Designing a nanobody against 2-iminobutanoate/2-iminopropanoate deaminase

This site on 2-iminobutanoate/2-iminopropanoate deaminase, from leotiomyceta, poses a problem of mixed chemistry. Its largely helical surface sets aromatic rings among glutamines and acidic side chains, so a binder has to cover nonpolar patches while satisfying the polar groups it shields from water. Every structure and binding outcome described here is computed rather than measured.

Target sequence: MPGKTPVNTNKAPKALPGIYNQAIVANGMVFCSGVVALDSDTMKIKEGDVKAHTHDIIQNLTVILEAAGTSLDNAVKVNVFLSDMNDFAAMNEVYMQYWGDIKPCRTCVSVKTLPYNTDVEIECTAVLP

Starting nanobody: QVQLQESGGGLVQAGGSLRLSCTTSGRTSSIFALSWFRQAPGEEREFVGAIIWKDDFTYYADSVKGRFTISRDNAKNTFYLQMNSLKTEDTAVYYCAAKVKPGASNRPESFDYWGQGTQVTVSS

Numbering is sequential along each chain and follows no antibody scheme. In the starting binder's CDR1, Phe32 rests on target Gln97 and Tyr98. In CDR2, Ile52 touches target His55, Phe57 covers target Ala52, His55 and Asp56, and Tyr59 hydrogen-bonds to target Gln59. Binder Asp55 forms a salt bridge with target Lys51 and hydrogen bonds with target His55 and Gln97. In CDR3, Pro102 lies against target Tyr98 and Trp99, Ala104 sits among target Gln59, Thr62 and Tyr98, and Ser105 and Arg107 engage target Glu66. Framework Lys65 lies near the like charge of target Lys46. This design is the first running best.

Trial 1. If G103A and R107K are made, binding is probably compromised. Binder Gly103 grazes target Gln97 and Tyr98, while binder Arg107 forms a salt bridge with target Glu66 and hydrogen-bonds to its backbone. Lysine keeps the charge but offers fewer hydrogen-bonding directions, and alanine restricts the loop. The variant cannot be placed reliably, and neither replacement can be singled out.

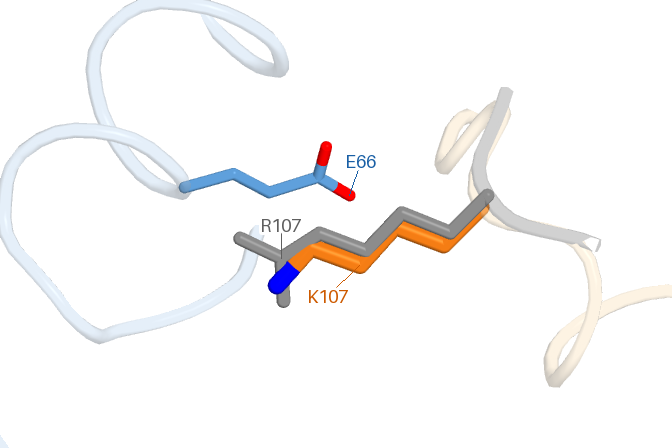
R107K beside target Glu66, with the old side chain in gray, the new one in orange and the target in blue. Here and below, any dashes link polar atoms that lie close in one sampled model; the text counts only contacts that most of the models share.

Trial 2. The variant with G103E and S105A is predicted to bind less strongly than the running best. Alanine lacks the hydroxyl with which binder Ser105 can hydrogen-bond to target Glu66, and glutamate brings bulk and negative charge into the same CDR3 loop. Either could be costly, but there is no dependable pose to show which.

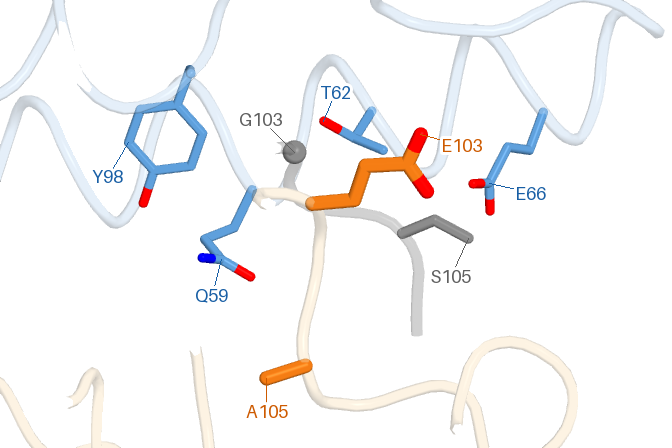
G103E and S105A with target Gln59, Thr62, Glu66 and Tyr98.

Trial 3. Predicted binding after D55N and F57L is much weaker. These CDR2 replacements remove the charge that pairs with target Lys51 and the ring that covers target Ala52, His55 and Asp56. The variant's position on the target becomes uncertain, and the two effects cannot be separated.

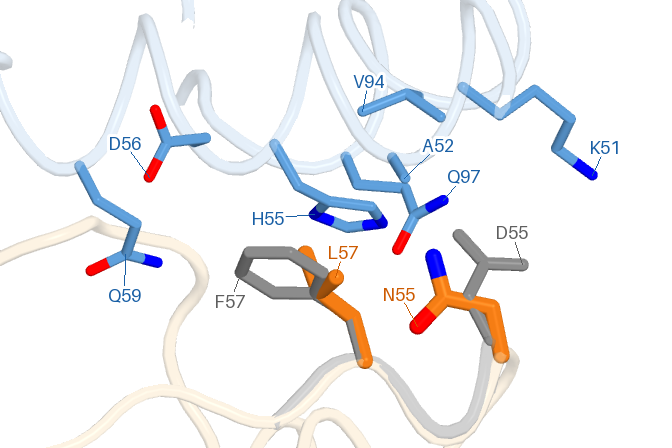
D55N and F57L laid onto the earlier pose, near target Lys51, Ala52, His55, Asp56 and Gln97.

Trial 4. If I52M is made, binding probably improves. In CDR2, isoleucine touches only target His55, whereas methionine also reaches target Tyr98. The longer, flexible side chain plausibly fills the space between these rings. Binder Lys54 also gains contact with target Gln97, while binder Asp55 loses its salt bridge, Phe57 its contact with target Asp56, and Tyr59 its hydrogen bond. The Met52 design becomes the running best.

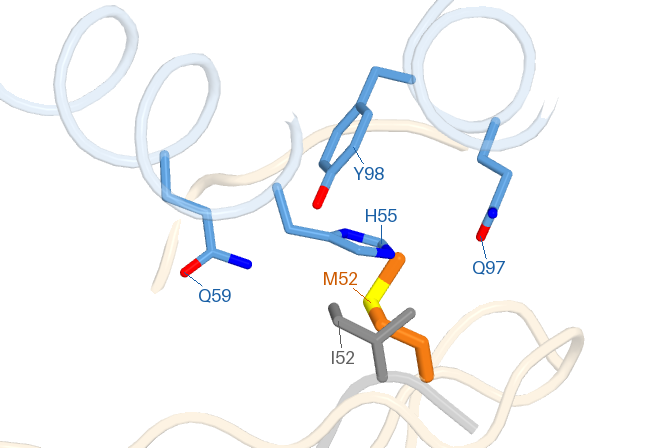
I52M with target His55, Gln59, Gln97 and Tyr98.

Trial 5. The A104G variant is expected to bind less strongly than the running best. Binder Ala104 nestles against target Gln59, Thr62 and Tyr98, but glycine only brushes those residues and target Leu72. The methyl group appears to fill a small hollow, and it may also steady CDR3.

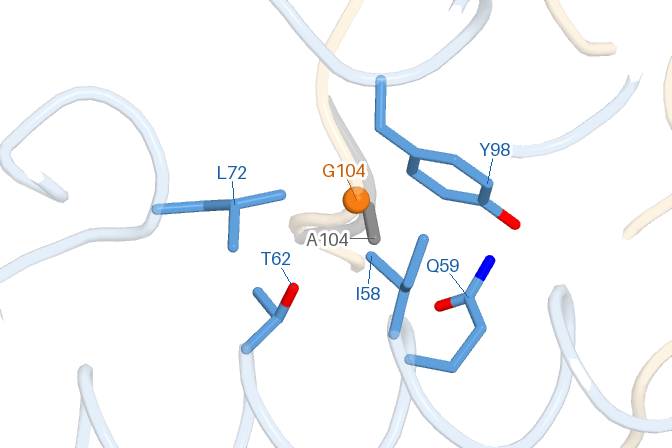
A104G among target Ile58, Gln59, Thr62, Leu72 and Tyr98.

Trial 6. Computed binding after G103S is weaker. Binder Gly103 only skims target Gln97 and Tyr98, and serine makes no lasting contact. So small a contact change explains little. One inference is that CDR3 needs a backbone shape that glycine adopts more easily.

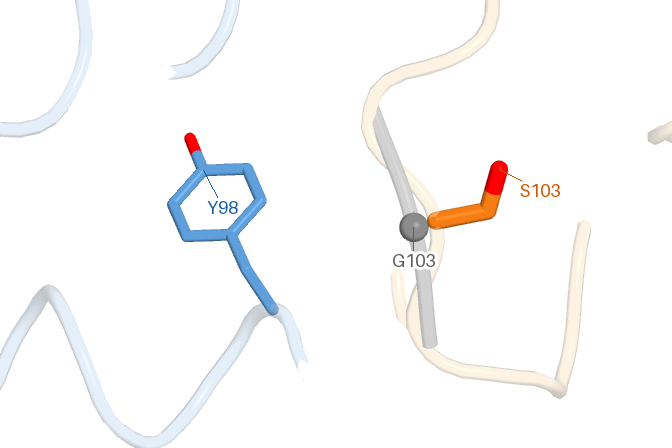
G103S beside target Tyr98.

Trial 7. If D55S is made, binding is likely to be severely compromised. In the running best, binder Asp55 hydrogen-bonds to target His55 and Gln97; with serine, no reliable pose emerges. The salt bridge is already absent, so the loss more likely reflects a hydroxyl's inability to match the reach and hydrogen bonding of a carboxylate.

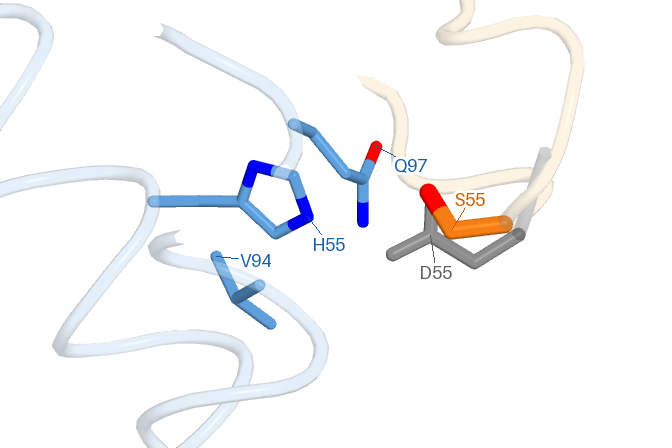
D55S laid onto the earlier pose, with target His55, Val94 and Gln97.

Trial 8. The variant carrying G103S and E109S is modelled as binding less strongly than the running best. Binder Ser103 again lacks glycine's light contact with the target, and CDR3 position 109 has no persistent contact before or after. The result resembles that of G103S alone, so E109S does not rescue it.

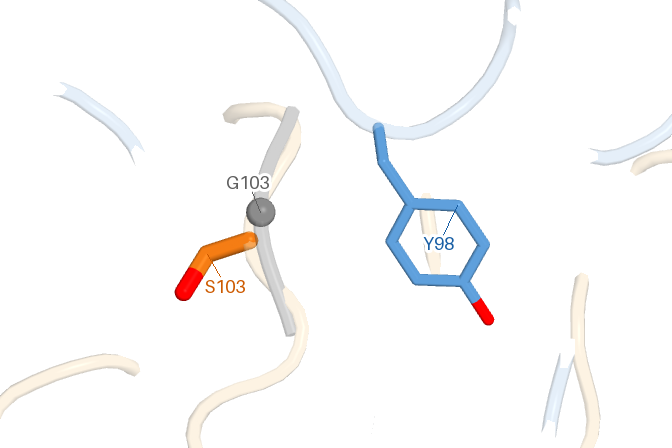
G103S near target Tyr98.

Trial 9. Predicted binding after F57R is far weaker. Binder Phe57 lies against target Ala52 and His55, whereas the arginine variant cannot be positioned with confidence. This patch of helix seems to suit a flat aromatic ring much better than a flexible, charged side chain that is costly to take out of water.

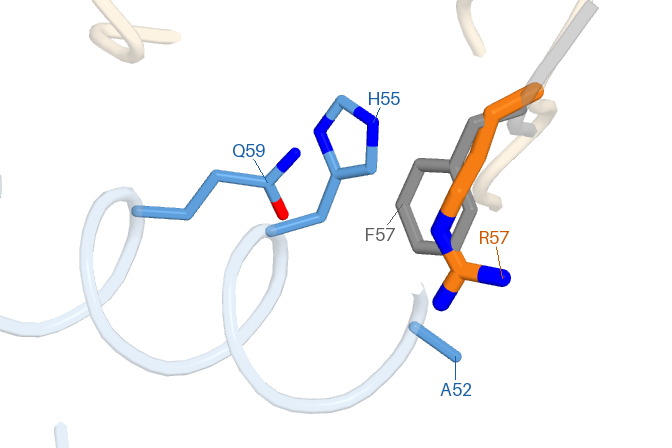
F57R with target Ala52, His55 and Gln59.

Trial 10. If A104G and R107L are made, binding probably suffers. Binder Gly104 trades alanine's packing for a backbone hydrogen bond to target Thr62. Binder Leu107 cannot form arginine's salt bridge and scarcely reaches target Glu66. Binder Tyr59 regains its hydrogen bond to target Gln59, but the new bonds apparently do not make up for the losses.

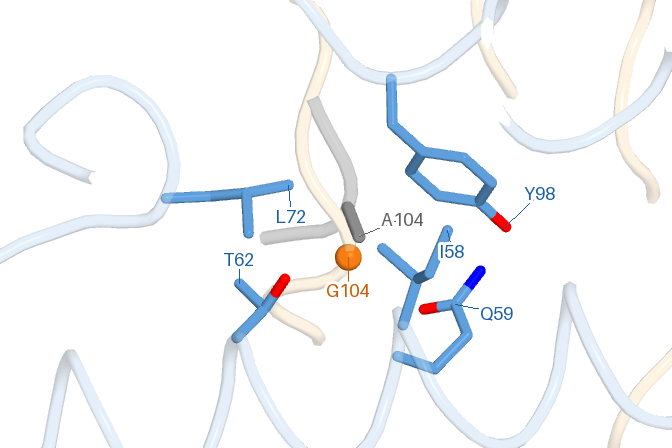
A104G with target Ile58, Gln59, Thr62, Leu72 and Tyr98.

Trial 11. The M52L variant is predicted to bind less strongly than the running best. Leucine keeps the contact with target His55 but, like the original isoleucine, misses target Tyr98. All three side chains are nonpolar, which suggests that methionine's advantage comes from its unbranched reach.

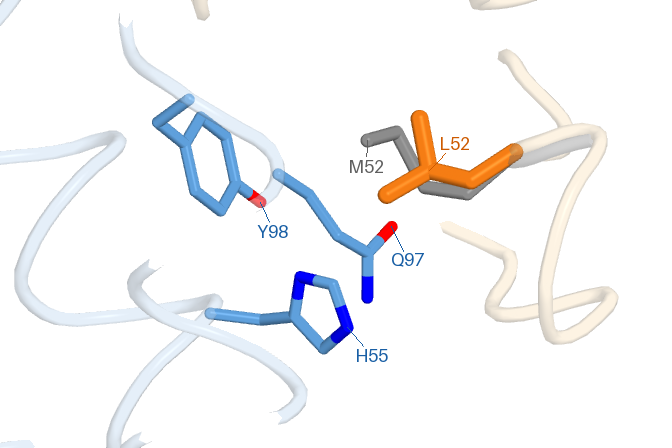
M52L with target His55, Gln97 and Tyr98.

Trial 12. Modelled binding after F57S and S105K is much weaker. The binder gives up the ring against target Ala52 and His55 and the serine that hydrogen-bonds to target Glu66. Lysine could in principle pair with that glutamate, but no trustworthy pose supports this. Losing the ring is a plausible cause, given trial 9, although it is not isolated here.

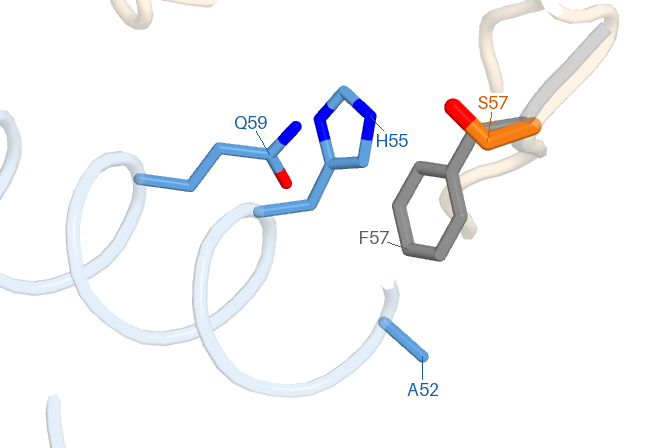
F57S laid onto the earlier pose, with target Ala52, His55 and Gln59.

Trial 13. If D55I and R107K are made, binding is expected to fall sharply. Binder Ile55 rests against target Glu93, Val94 and Gln97 without aspartate's hydrogen bonds, while binder Lys107 keeps the salt bridge to target Glu66. The interface rearranges: binder Met52 exchanges target His55 for Gln97, and binder Phe57 and Tyr59 pick up target Lys51 and His55, respectively. Binder Lys54 loses target Gln97, and binder Ala104 loses target Thr62. Together with trial 7, this suggests that aspartate holds CDR2 in register, though R107K may contribute.

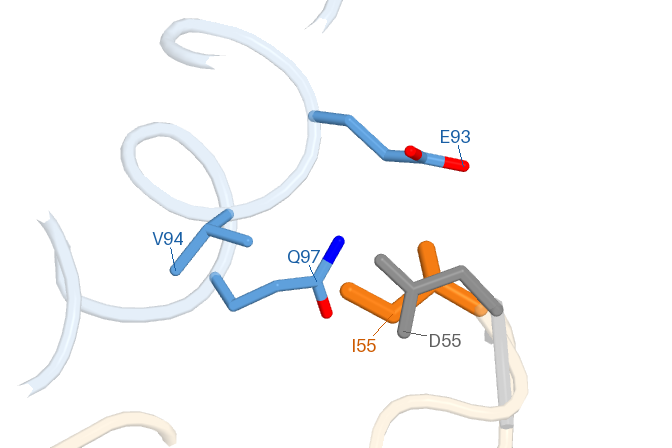
D55I with target Glu93, Val94 and Gln97, the old binder laid onto the new pose.

Trial 14. The variant with F57Y and E109S is predicted to bind more strongly than the running best. Binder Tyr57 retains the aromatic contact with target Ala52 and His55, and binder position 109 still makes no sustained contact. A hydroxyl may suit the ring's polar surroundings, but the contacts neither explain the gain nor assign it to one replacement. Both are carried forward.

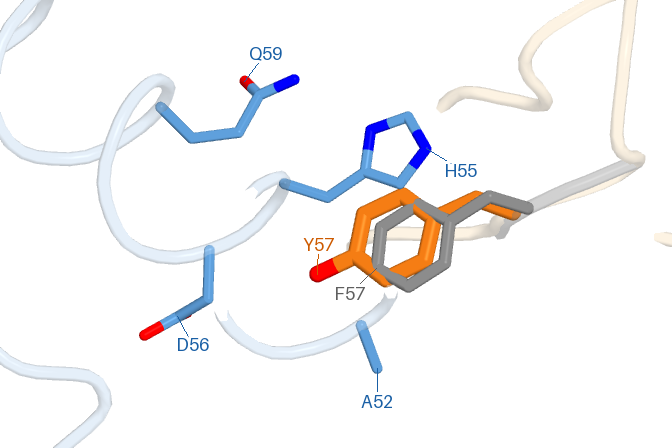
F57Y with target Ala52, His55, Asp56 and Gln59.

Trial 15. Computed binding after Y59H and G103S is weaker. In CDR2, His59 keeps tyrosine's contact with target Gln59 and adds a hydrogen bond to it, while binder Ser103 loses glycine's glancing contacts. Because G103S is unfavorable alone, it may be masking a neutral or useful histidine. Neither replacement is kept from this trial.

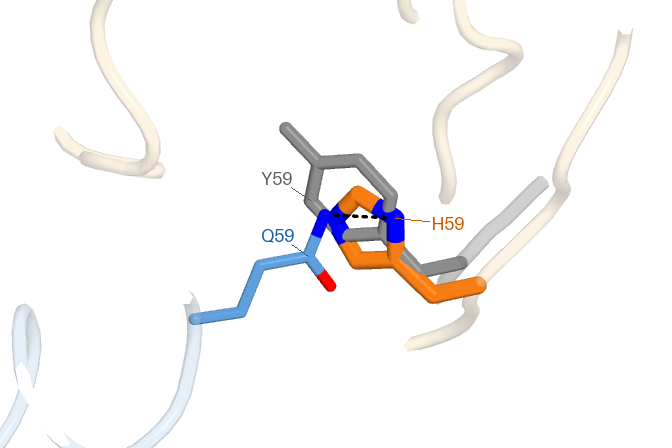
Y59H beside target Gln59.

Trial 16. If Y57L and A104Q are made, binding is probably greatly compromised. Leucine removes the aromatic face from target Ala52 and His55. Glutamine brings a longer, polar side chain to the spot where alanine fits among target Gln59, Thr62 and Tyr98. Lost packing and crowding are both plausible, but the variant's pose is too uncertain to show either.

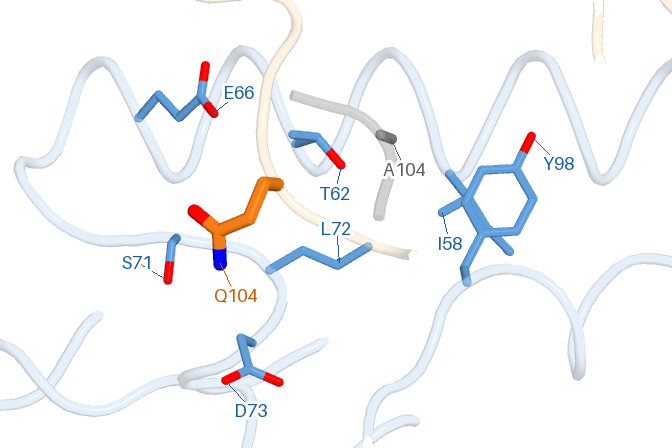
A104Q laid onto the earlier pose, near target Ile58, Thr62, Glu66, Leu72 and Tyr98.

Trial 17. The variant with F32M and Y59H is expected to bind more strongly than the running best. By this stage binder Phe32 hardly reaches target Gln97, whereas Met32 settles against it. Binder His59 again hydrogen-bonds to target Gln59. In CDR3, Pro102 gains contact with target Gly100, and Gly103 forms a hydrogen bond between its backbone and that of target Tyr98. The gain may thus be spread over all three loops, and neither replacement earns sole credit. Both enter the running best.

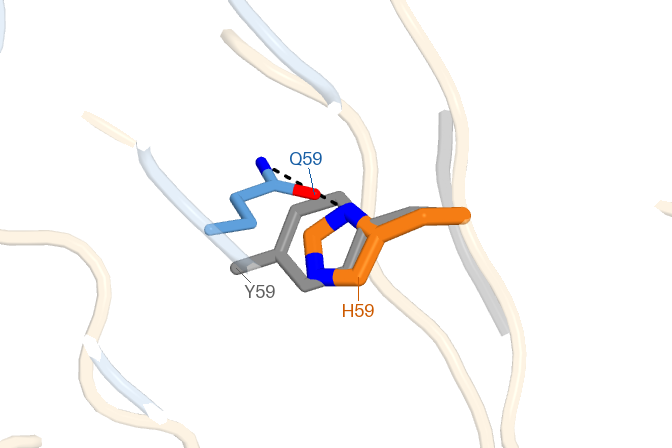
Y59H with target Gln59.

Trial 18. Predicted binding after G103S and F111Y is weaker. Binder Ser103 loses glycine's backbone hydrogen bond and only grazes target Tyr98. CDR3 position 111 has no stable target contact with either ring. The result fits the earlier cost of G103S and leaves the effect of F111Y unknown.

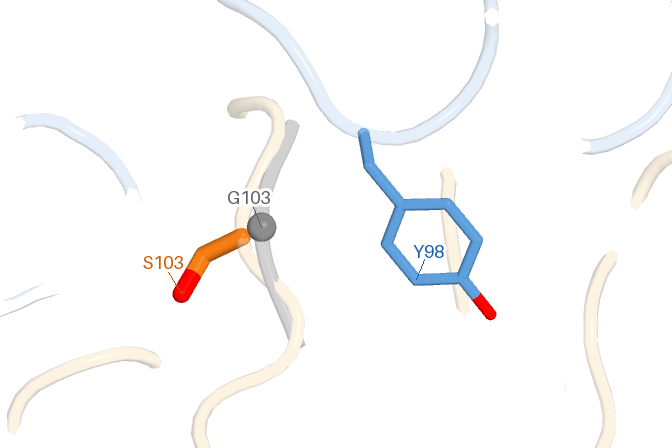
G103S next to target Tyr98.

The overall best is the design from trial 17, carrying F32M, I52M, F57Y, Y59H and E109S. Its predicted binding is far better than that of the start, although confidence in the modelled interface is only moderate.

Final sequence: QVQLQESGGGLVQAGGSLRLSCTTSGRTSSIMALSWFRQAPGEEREFVGAIMWKDDYTHYADSVKGRFTISRDNAKNTFYLQMNSLKTEDTAVYYCAAKVKPGASNRPSSFDYWGQGTQVTVSS

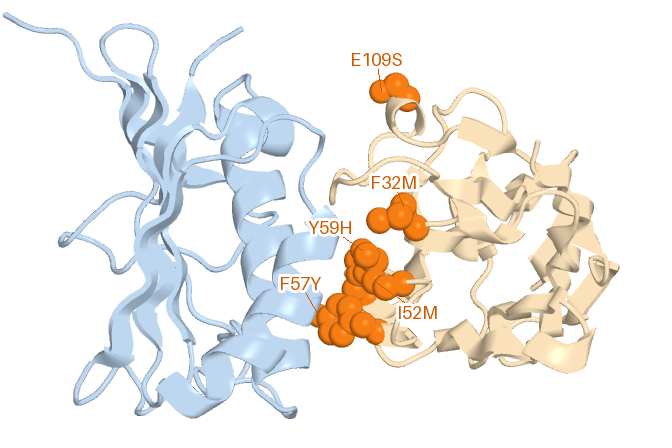
The whole final complex, with the target in pale blue, the binder in pale orange and the side chains that differ from the start as orange spheres.

The predictions favor a binder that gathers around target His55 and Tyr98. In CDR2, they favor methionine at position 52 to reach both rings, aspartate at 55 to hydrogen-bond to target His55, and an aromatic ring at 57 to cover target Ala52 and His55. Single replacements support each of these preferences. Binder Met32 against target Gln97 and binder His59 against target Gln59 are favored as a pair, and the advantage of tyrosine over phenylalanine at binder position 57 is seen only alongside E109S.

In CDR3, the predictions favor glycine at 103, whose backbone meets that of target Tyr98, and a small alanine at 104 against target Gln59, Thr62 and Tyr98. Binder Pro102 covers target Tyr98 through Gly100, and binder Lys54 touches target Gln97, but neither is varied. Binder Ser105 and Arg107 offer target Glu66 a hydrogen bond and a positive charge. Every variant that changes them fares worse, though each also carries another replacement. The binder changes to avoid, on these predictions, are a branched side chain at 52, loss of the carboxylate at 55, loss of the ring at 57, an added side chain at 103 and removal of the methyl group at 104.